How does a small protein grip a pair of helices on which leucines and a phenylalanine sit among lysines, arginines and glutamates? That is the problem posed by this site on the epsilon chain of bacterial ATP synthase. A binder has to cover the oily side chains without stranding the charged ones away from water.

The target sequence: MLAVKEEVDEVVAPGELGEFGVLPGHVPFITLLMPGELRYTKGGVERRYIISGGVAEVREDKVSILTDNLEDPASIHTEAARRELEAILEELKNFSGNKKEFEELNRRLKLAQVRAGVKE

The starting design, a 73-residue minibinder: MKPRYYHEYIDPEKGAEIIVVFMEDDEGNIQYAVILFREDEDGEYSSKVIEVPDDEEELEKAIEEFKEWLKSQ

Nothing here was tested at the bench: the structures and all effects on binding come from a model's predictions.

The binder lays a beta sheet across the helices, with its fourth strand alongside the target loop around Gly97. Each mutant is built on, and compared with, the best design so far, called the template. Substitutions are always in the binder, and residues numbered 79 or higher always belong to the target.

## Val21 and Ser46

The first mutant combines Val21→Ser and Ser46→Asp. Val21, on the second strand, rests against the target's Leu85, Leu109 and Gln113, while Ser46, on the fourth, only grazes Phe95 and Ser96.

Predicted binding is weaker. The model finds no reliable pose, so there are no new contacts to inspect. A hydroxyl is probably a poor replacement for valine between leucines, though the added charge may also contribute.

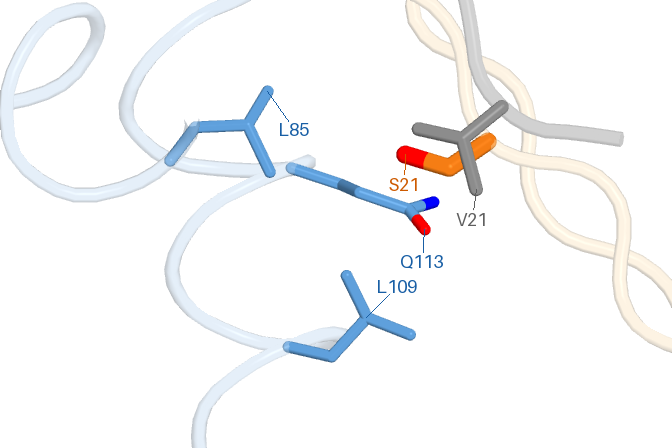
Val21→Ser, with the old side chain in gray, the new one in orange, and target residues Leu85, Leu109 and Gln113 in blue. Throughout, dashed lines are the polar contacts of just the one model drawn; the text follows the consensus of the predictions, so the two can differ.

## Val21 and Ser47

Val21→Asn changes the same leucine-facing position. Its companion, Ser47→Phe, replaces a serine that sits against target Leu92 and hydrogen-bonds to the backbone of Leu92 and Phe95.

The pair is predicted to be severely damaging, again without a trustworthy pose. Asparagine brings polarity to an oily spot, and phenylalanine may be too bulky where the two backbones meet.

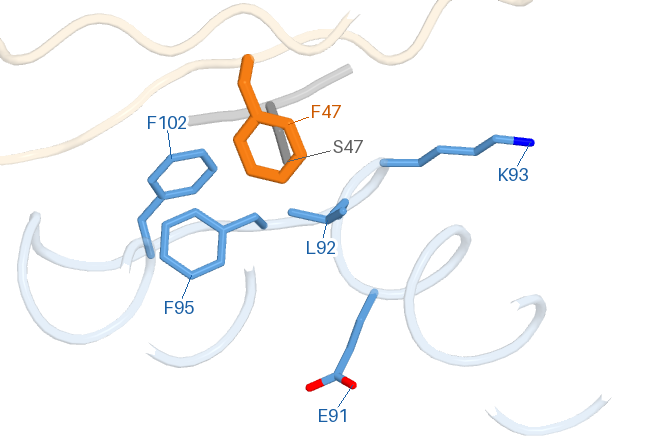
Ser47→Phe, shown with target residues including Leu92, Lys93 and Phe95.

## Ile19 and Gln31

Ile19→Gln and Gln31→Arg fall on the second and third strands. Neither original residue keeps up any contact with the target.

This mutant is predicted to strengthen binding, and it becomes the template. Gln19 hydrogen-bonds to target Asn106, and Arg31 forms a salt bridge with Glu86. Two idle positions now have complementary partners, which plausibly explains the gain, although their shares cannot be separated.

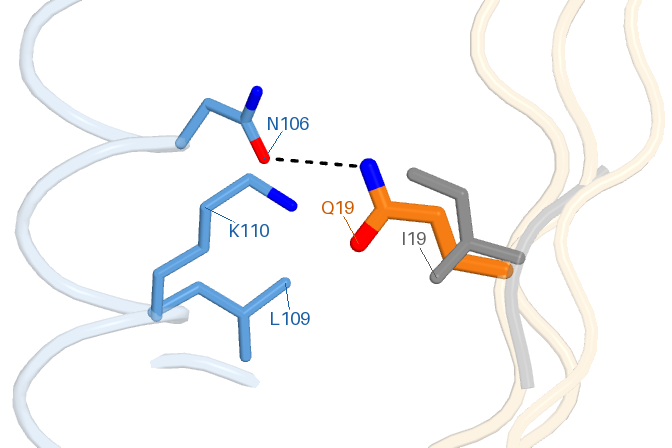
Ile19→Gln beside target Asn106, Leu109 and Lys110.

## Tyr45 and Lys48

Tyr45→Ser and Lys48→Phe both alter the fourth strand. Tyr45 lies against the target's Phe95, Asn98, Lys99 and Phe102 and pairs its backbone with Gly97. Lys48 just brushes Leu92.

Predicted binding is much weaker, and the model cannot place the binder with confidence. Serine is probably too small to cover the phenylalanines, but the new ring at 48 could share the blame.

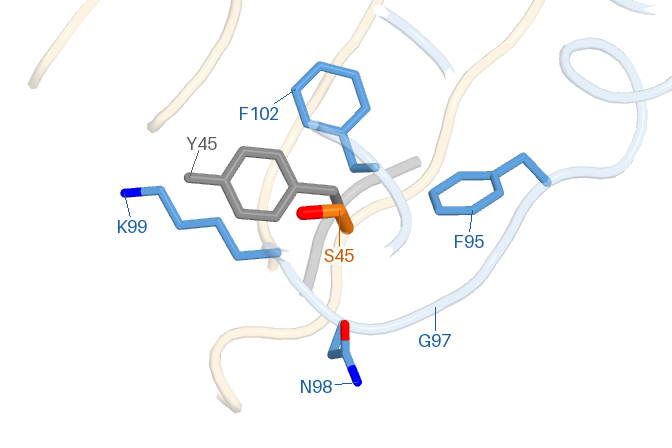
Tyr45→Ser among target Phe95, Gly97, Asn98, Lys99 and Phe102.

## Tyr5 and Phe22

Tyr5→Gln and Phe22→Arg exchange two aromatic residues for polar ones. In the current template, the loop residue Tyr5 has no lasting target contact, and Phe22, on the second strand, scarcely reaches Leu85.

The exchange is predicted to be advantageous, and both substitutions are carried forward. Gln5 is just as detached, and Arg22 makes the same faint contact with Leu85, so the contacts do not explain the improvement.

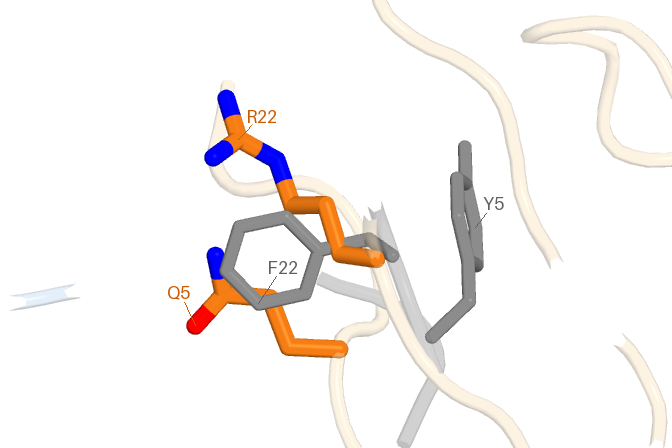
Phe22→Arg and Tyr5→Gln, with no target residue near enough to be drawn.

## Glu44 and Tyr45

Glu44→Ile removes a side chain that hydrogen-bonds to target Ser96, and Tyr45→Ile removes the ring lying on Phe95, Asn98, Lys99 and Phe102.

Both are predicted to be tolerated, with no net gain, so the template stays. Ile44 settles against Gly97. Ile45 retains the backbone pairing and both phenylalanine contacts, though binder Phe37 loses touch with Leu109. A branched hydrocarbon can apparently stand in for the ring here.

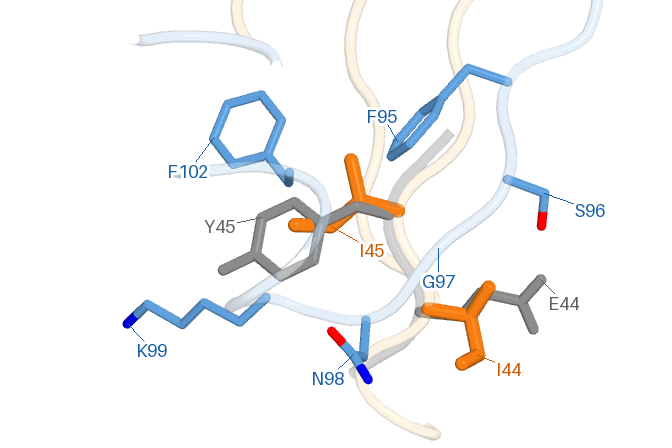
Tyr45→Ile and Glu44→Ile beside target residues including Phe95, Gly97 and Phe102.

## Glu24 and Tyr45

Glu24→Arg reverses the charge of a second-strand residue whose backbone hydrogen-bonds to target Arg82. Tyr45→His puts a smaller ring where tyrosine meets the target loop and Phe102.

Predicted binding is essentially unchanged, and neither is kept. Arg24 preserves the backbone bond and adds a salt bridge to Glu120, while His45 holds on to Gly97, Lys99 and Phe102. The bridge may be worth little, or it may offset histidine's reduced packing.

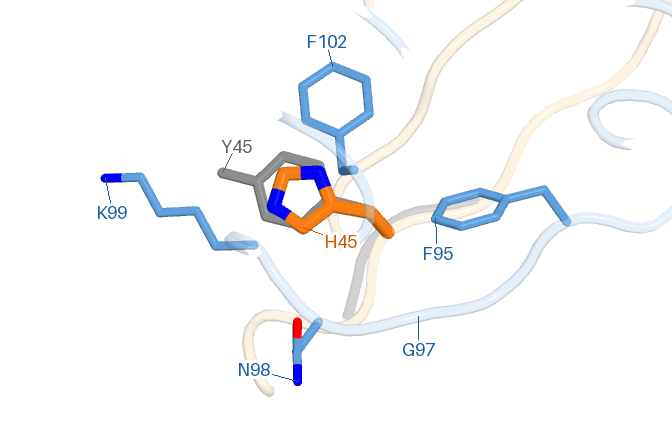
Tyr45→His with target residues including Gly97, Lys99 and Phe102.

## Glu44 and Glu51

Glu44→Gln and Glu51→Asn neutralize two acids on the fourth strand. The first hydrogen-bonds to target Ser96, and the second forms a salt bridge with Lys93.

The changes are predicted to be harmless but offer no advance. Gln44 keeps the hydrogen bond, as an amide can, and also leans on Gly97. Asn51 hardly reaches Lys93, suggesting that this template can spare the bridge.

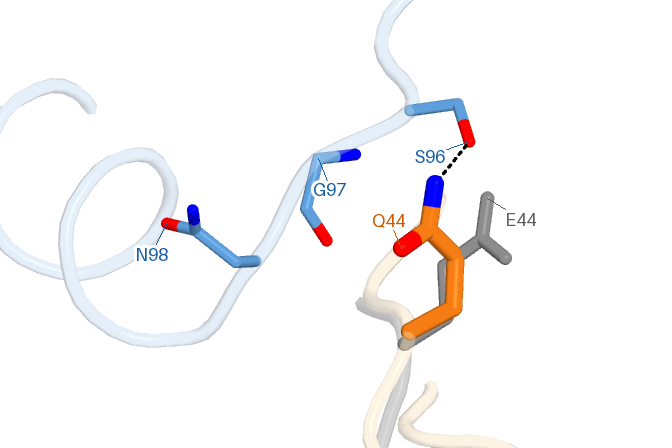
Glu44→Gln next to target Ser96, Gly97 and Asn98.

## Asp26 and Tyr45

Asp26→Tyr replaces a loop residue that bridges to target Arg82 while pressing against the like-charged Glu79. Tyr45→Leu again varies the side chain covering Phe95 and Phe102.

Together they are predicted to weaken binding. Tyr26 only skims Glu79, and Leu45 keeps Gly97, Lys99 and Phe102 but misses Phe95. The Gln19–Asn106 and Phe37–Leu109 contacts also go. Since histidine made the same contacts as leucine without a net penalty, the lost salt bridge or these wider losses may matter more.

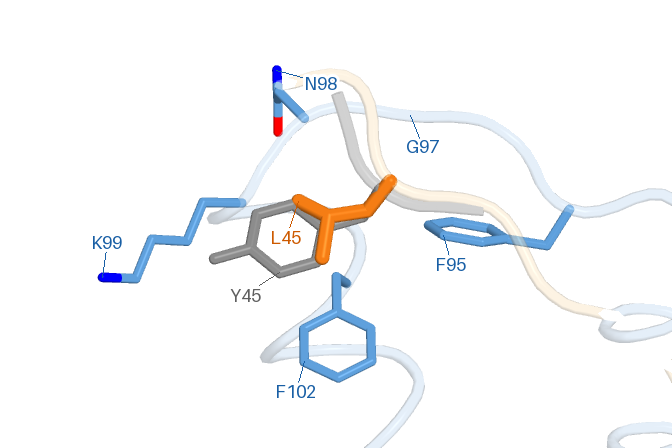
Tyr45→Leu with target residues including Phe95, Lys99 and Phe102.

## Met23 and Glu51

Met23→Leu changes a second-strand residue resting on target Leu89, and Glu51→Asn shortens and neutralizes the partner of Lys93.

Predicted binding holds level, leaving the template in place. Leu23 touches both Leu85 and Leu89, a reasonable fit for another hydrophobic residue, while Asn51 barely meets Lys93. Nearby charges trade partners: Arg22 pairs with Glu120, and Glu24 takes Arg82 over from Asp26 but also comes close to the like-charged Glu120.

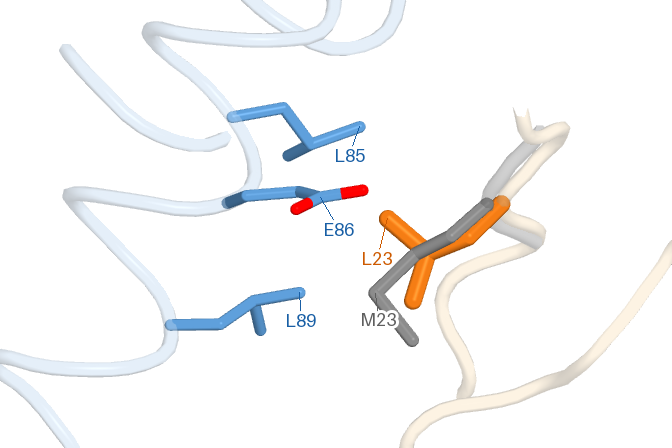
Met23→Leu against target Leu85, Glu86 and Leu89.

## Ala33 and Glu44

Ala33→Glu alters a small third-strand residue that sits on target Leu89. It comes with Glu44→Leu, at the position hydrogen-bonded to Ser96.

This combination is predicted to be harmful. Glu33 still contacts Leu89, Leu44 lies on Gly97, and the Glu51–Lys93 bridge disappears. Isoleucine made a similar contact at 44 without a net cost, so the likelier culprit is the carboxylate pushed against a leucine.

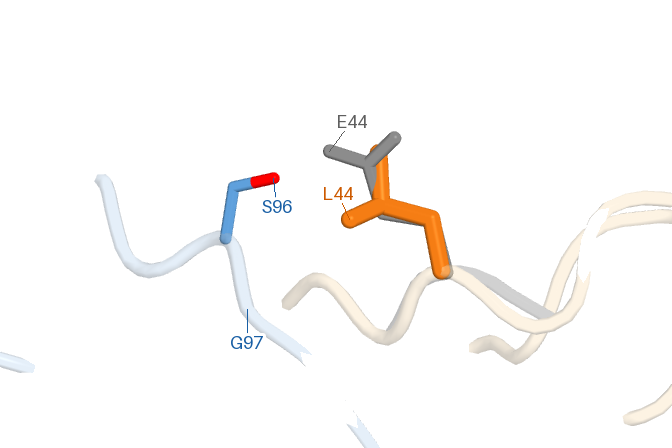
Glu44→Leu beside target Ser96 and Gly97.

## Positions 44 and 45 revisited

Glu44→Lys reverses the charge of the residue bonded to target Ser96. Tyr45→Phe takes only the hydroxyl off the ring lying on Phe95, Asn98, Lys99 and Phe102.

The mutant is predicted to be tolerated, though not enough of a change to displace the template. Phe45 reproduces the tyrosine's contacts, and Lys44 merely brushes Gly97. Neither the hydroxyl nor the Ser96 hydrogen bond seems essential.

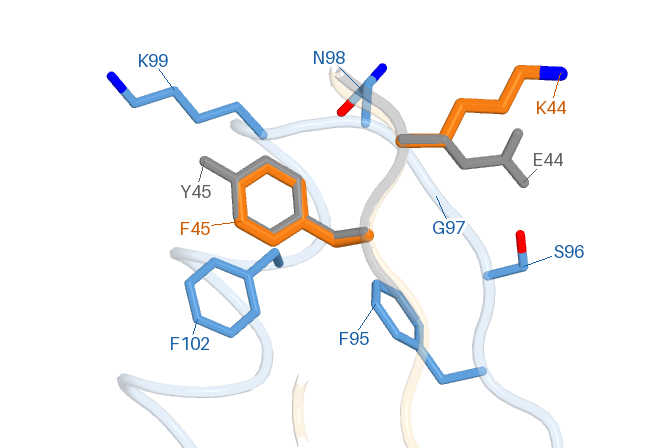
Tyr45→Phe and Glu44→Lys with target residues including Phe95, Ser96 and Phe102.

## Glu24 and Glu44

Glu24→Ile and Glu44→Ile replace two acids with branched hydrocarbons. Glu24 hydrogen-bonds through its backbone to target Arg82, and Glu44 bonds to Ser96.

Predicted binding is stronger, making this the new template. The binder shifts, and Ile24 lies against Arg82, Ala116 and Glu120. Arg22 gains a backbone hydrogen bond to Gln113 and a salt bridge to Glu120, while Val21 leaves Leu85 and Gln113 and Asp26 loses Arg82.

The fourth strand appears to slide by a residue. Ile44 takes over the Gly97 backbone pairing and covers Phe95, Lys99 and Phe102, Tyr45 moves onto Ser96, and Ser46 now pairs with Phe95. Ile44 brought no gain alongside Ile45 earlier, so the benefit probably depends on its context.

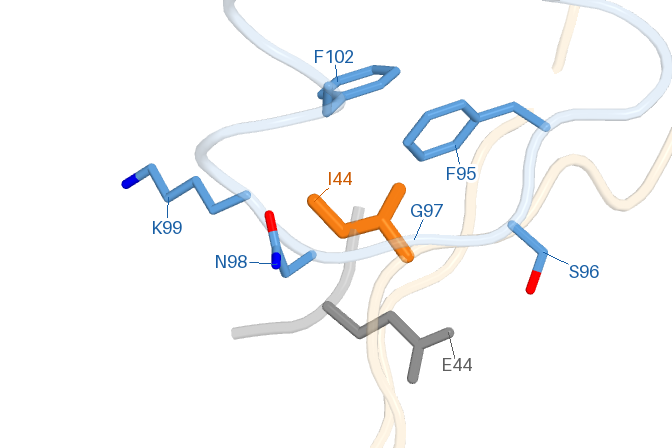
Glu44→Ile with target residues including Phe95, Gly97, Lys99 and Phe102.

## Gln19 and Tyr45

Gln19→Ser shortens the residue that hydrogen-bonds to target Asn106. Tyr45→Ile replaces a ring that now rests on Ser96.

The substitutions are predicted to be damaging. Ser19 has no stable contact, and the pose moves: Ile45 claims Gly97, Phe95 and Phe102, and Arg22 loses its bond to Gln113. Isoleucine at both 44 and 45 seems to favor the earlier strand alignment, although losing the Asn106 bond could also account for the decline.

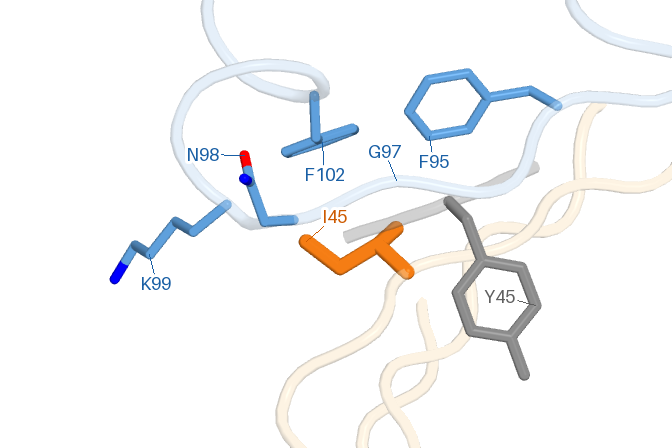
Tyr45→Ile with the old binder laid onto the new pose, near target residues including Phe95, Gly97 and Phe102.

## Asp25 and Glu51

Asp25→Asn neutralizes a second-strand residue in light contact with target Arg82 and Glu86. Glu51→Asn again replaces the salt-bridge partner of Lys93.

Here predicted binding is weaker. Asn25 just grazes Arg82, as Asn51 does Lys93, and a shift in pose breaks the Arg22–Gln113 and Ile24–Arg82 contacts. Asn51 was tolerated on the previous template, so either the charge at 25 matters or the new pose relies more on the bridge.

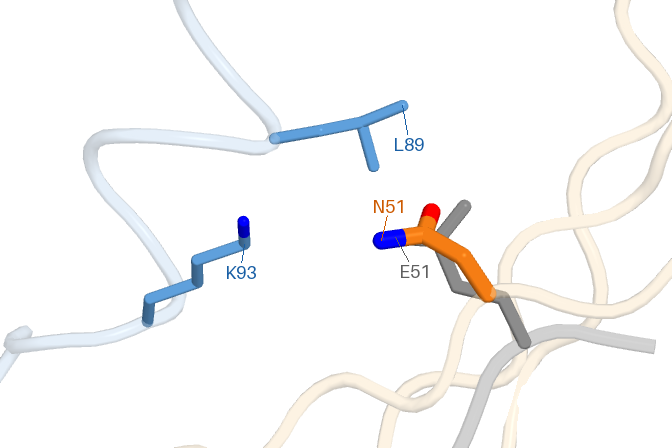
Glu51→Asn near target Leu89 and Lys93.

## Ser46 and Glu51

Ser46→Thr adds a methyl group to a serine that now nestles against target Lys93 and hydrogen-bonds to the backbone of Lys93 and Phe95. Glu51→Arg flips the charge facing Lys93.

The mutant is predicted to weaken binding. As the binder shifts, Thr46 gives up those bonds and rests on Ser96. Arg51 reaches Leu89 and bridges to Glu86 and Glu90, but sits near the positive Lys93. The new bridges apparently cannot make up for that repulsion and the lost hydrogen bonds.

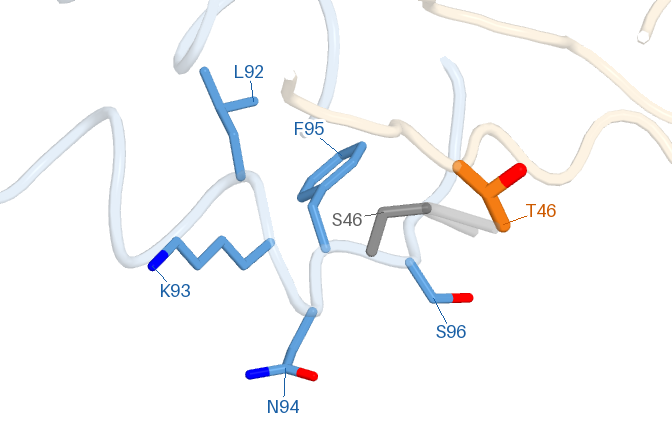
Ser46→Thr beside target residues including Lys93, Phe95 and Ser96.

## Gln5 and Asp25

Gln5→His changes a loop residue that only just reaches target Lys110. Asp25→Glu lengthens the acid at the fringe of Arg82 and Glu86.

Both are predicted to be harmless, and the template stands. His5 makes no lasting contact, while Glu25 keeps the same charge and the same light contacts, which likely explains why so little happens.

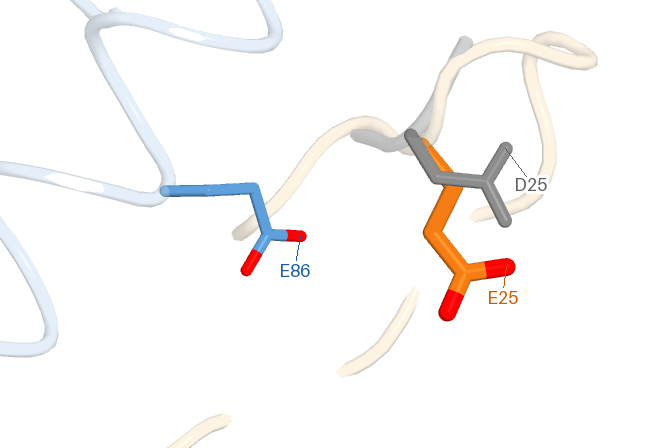
Asp25→Glu near target Glu86.

## Positions 5 and 25 revisited

Gln5→Val and Asp25→Asn vary the same peripheral residues, one brushing target Lys110 and the other Arg82 and Glu86.

This pairing is predicted to be harmful. Val5 stays clear of the target, Asn25 scarcely meets Arg82, and the pose shifts, again costing the Arg22–Gln113 bond and the packing of Ile24 on Arg82. Both Asn25 mutants fall behind while the Glu25 mutant does not. That hints at a role for negative charge near Arg82, though Asn25 is never tested alone.

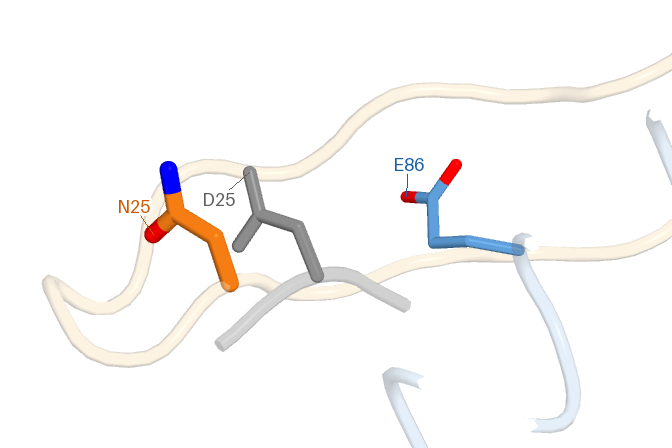
Asp25→Asn near target Glu86.

## Ile35 and Ser46

Ile35→Trp enlarges a third-strand residue that sits on target Leu92. Ser46→Gln lengthens the serine bonded to the backbone of Lys93 and Phe95.

Predicted binding is far weaker. Trp35 spreads across Leu92, Phe102, Asn106 and Leu109, but the binder moves, Gln46 barely reaches Phe95 and Ser96, and Arg22 loses its bond to Gln113. Either larger side chain could be prying the sheet out of position, so broader contact need not mean a better fit.

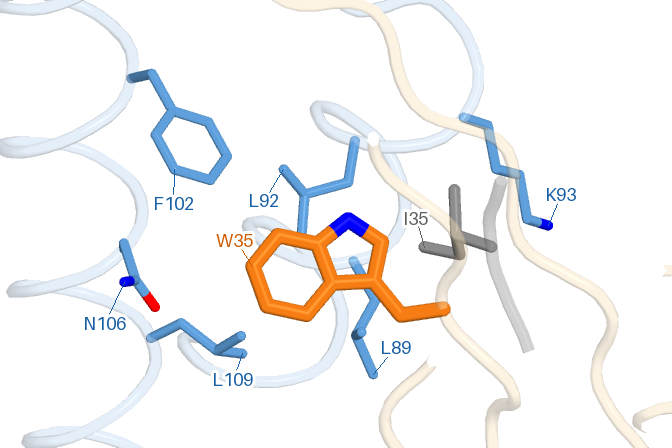
Ile35→Trp among target residues including Leu92, Phe102, Asn106 and Leu109.

## What the target wants

The best design overall is the template established by Glu24→Ile and Glu44→Ile, which also carries Ile19→Gln, Gln31→Arg, Tyr5→Gln and Phe22→Arg. Its predicted binding is much stronger than that of the starting design, and the model is confident about its interface.

Its sequence: MKPRQYHEYIDPEKGAEIQVVRMIDDEGNIRYAVILFREDEDGIYSSKVIEVPDDEEELEKAIEEFKEWLKSQ

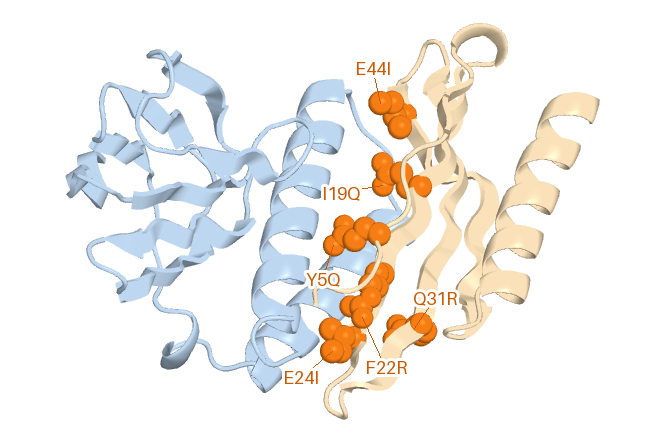
The final complex, with the target in pale blue, the binder in pale orange, and side chains that differ from the start as orange spheres.

Because substitutions came in pairs, the lessons for single positions are inferences. The predictions favor a hydrophobic center, with binder Val21, Met23, Ala33, Ile35 and Phe37 covering the target's Leu85, Leu89, Leu92, Phe102 and Leu109. They also favor a fourth strand paired with the backbone of target Phe95 and Gly97. That strand needs a sizable side chain over Phe95 and Phe102, here Ile44, and a small serine two positions along, here Ser46.

Around the rim, the favored design matches Gln19 to target Asn106, Arg31 to Glu86, Arg22 to Glu120 and Glu51 to Lys93. Ile24 lies against Ala116 and the long side chains of Arg82 and Glu120, and an acid seems preferable at 25.

The predictions argue against polar residues at binder position 21, a charge at 33, tryptophan at 35, and enlarging the serine that meets the target's backbone. Extra salt bridges or broader packing bring no predicted benefit when the strand pairing is lost along the way.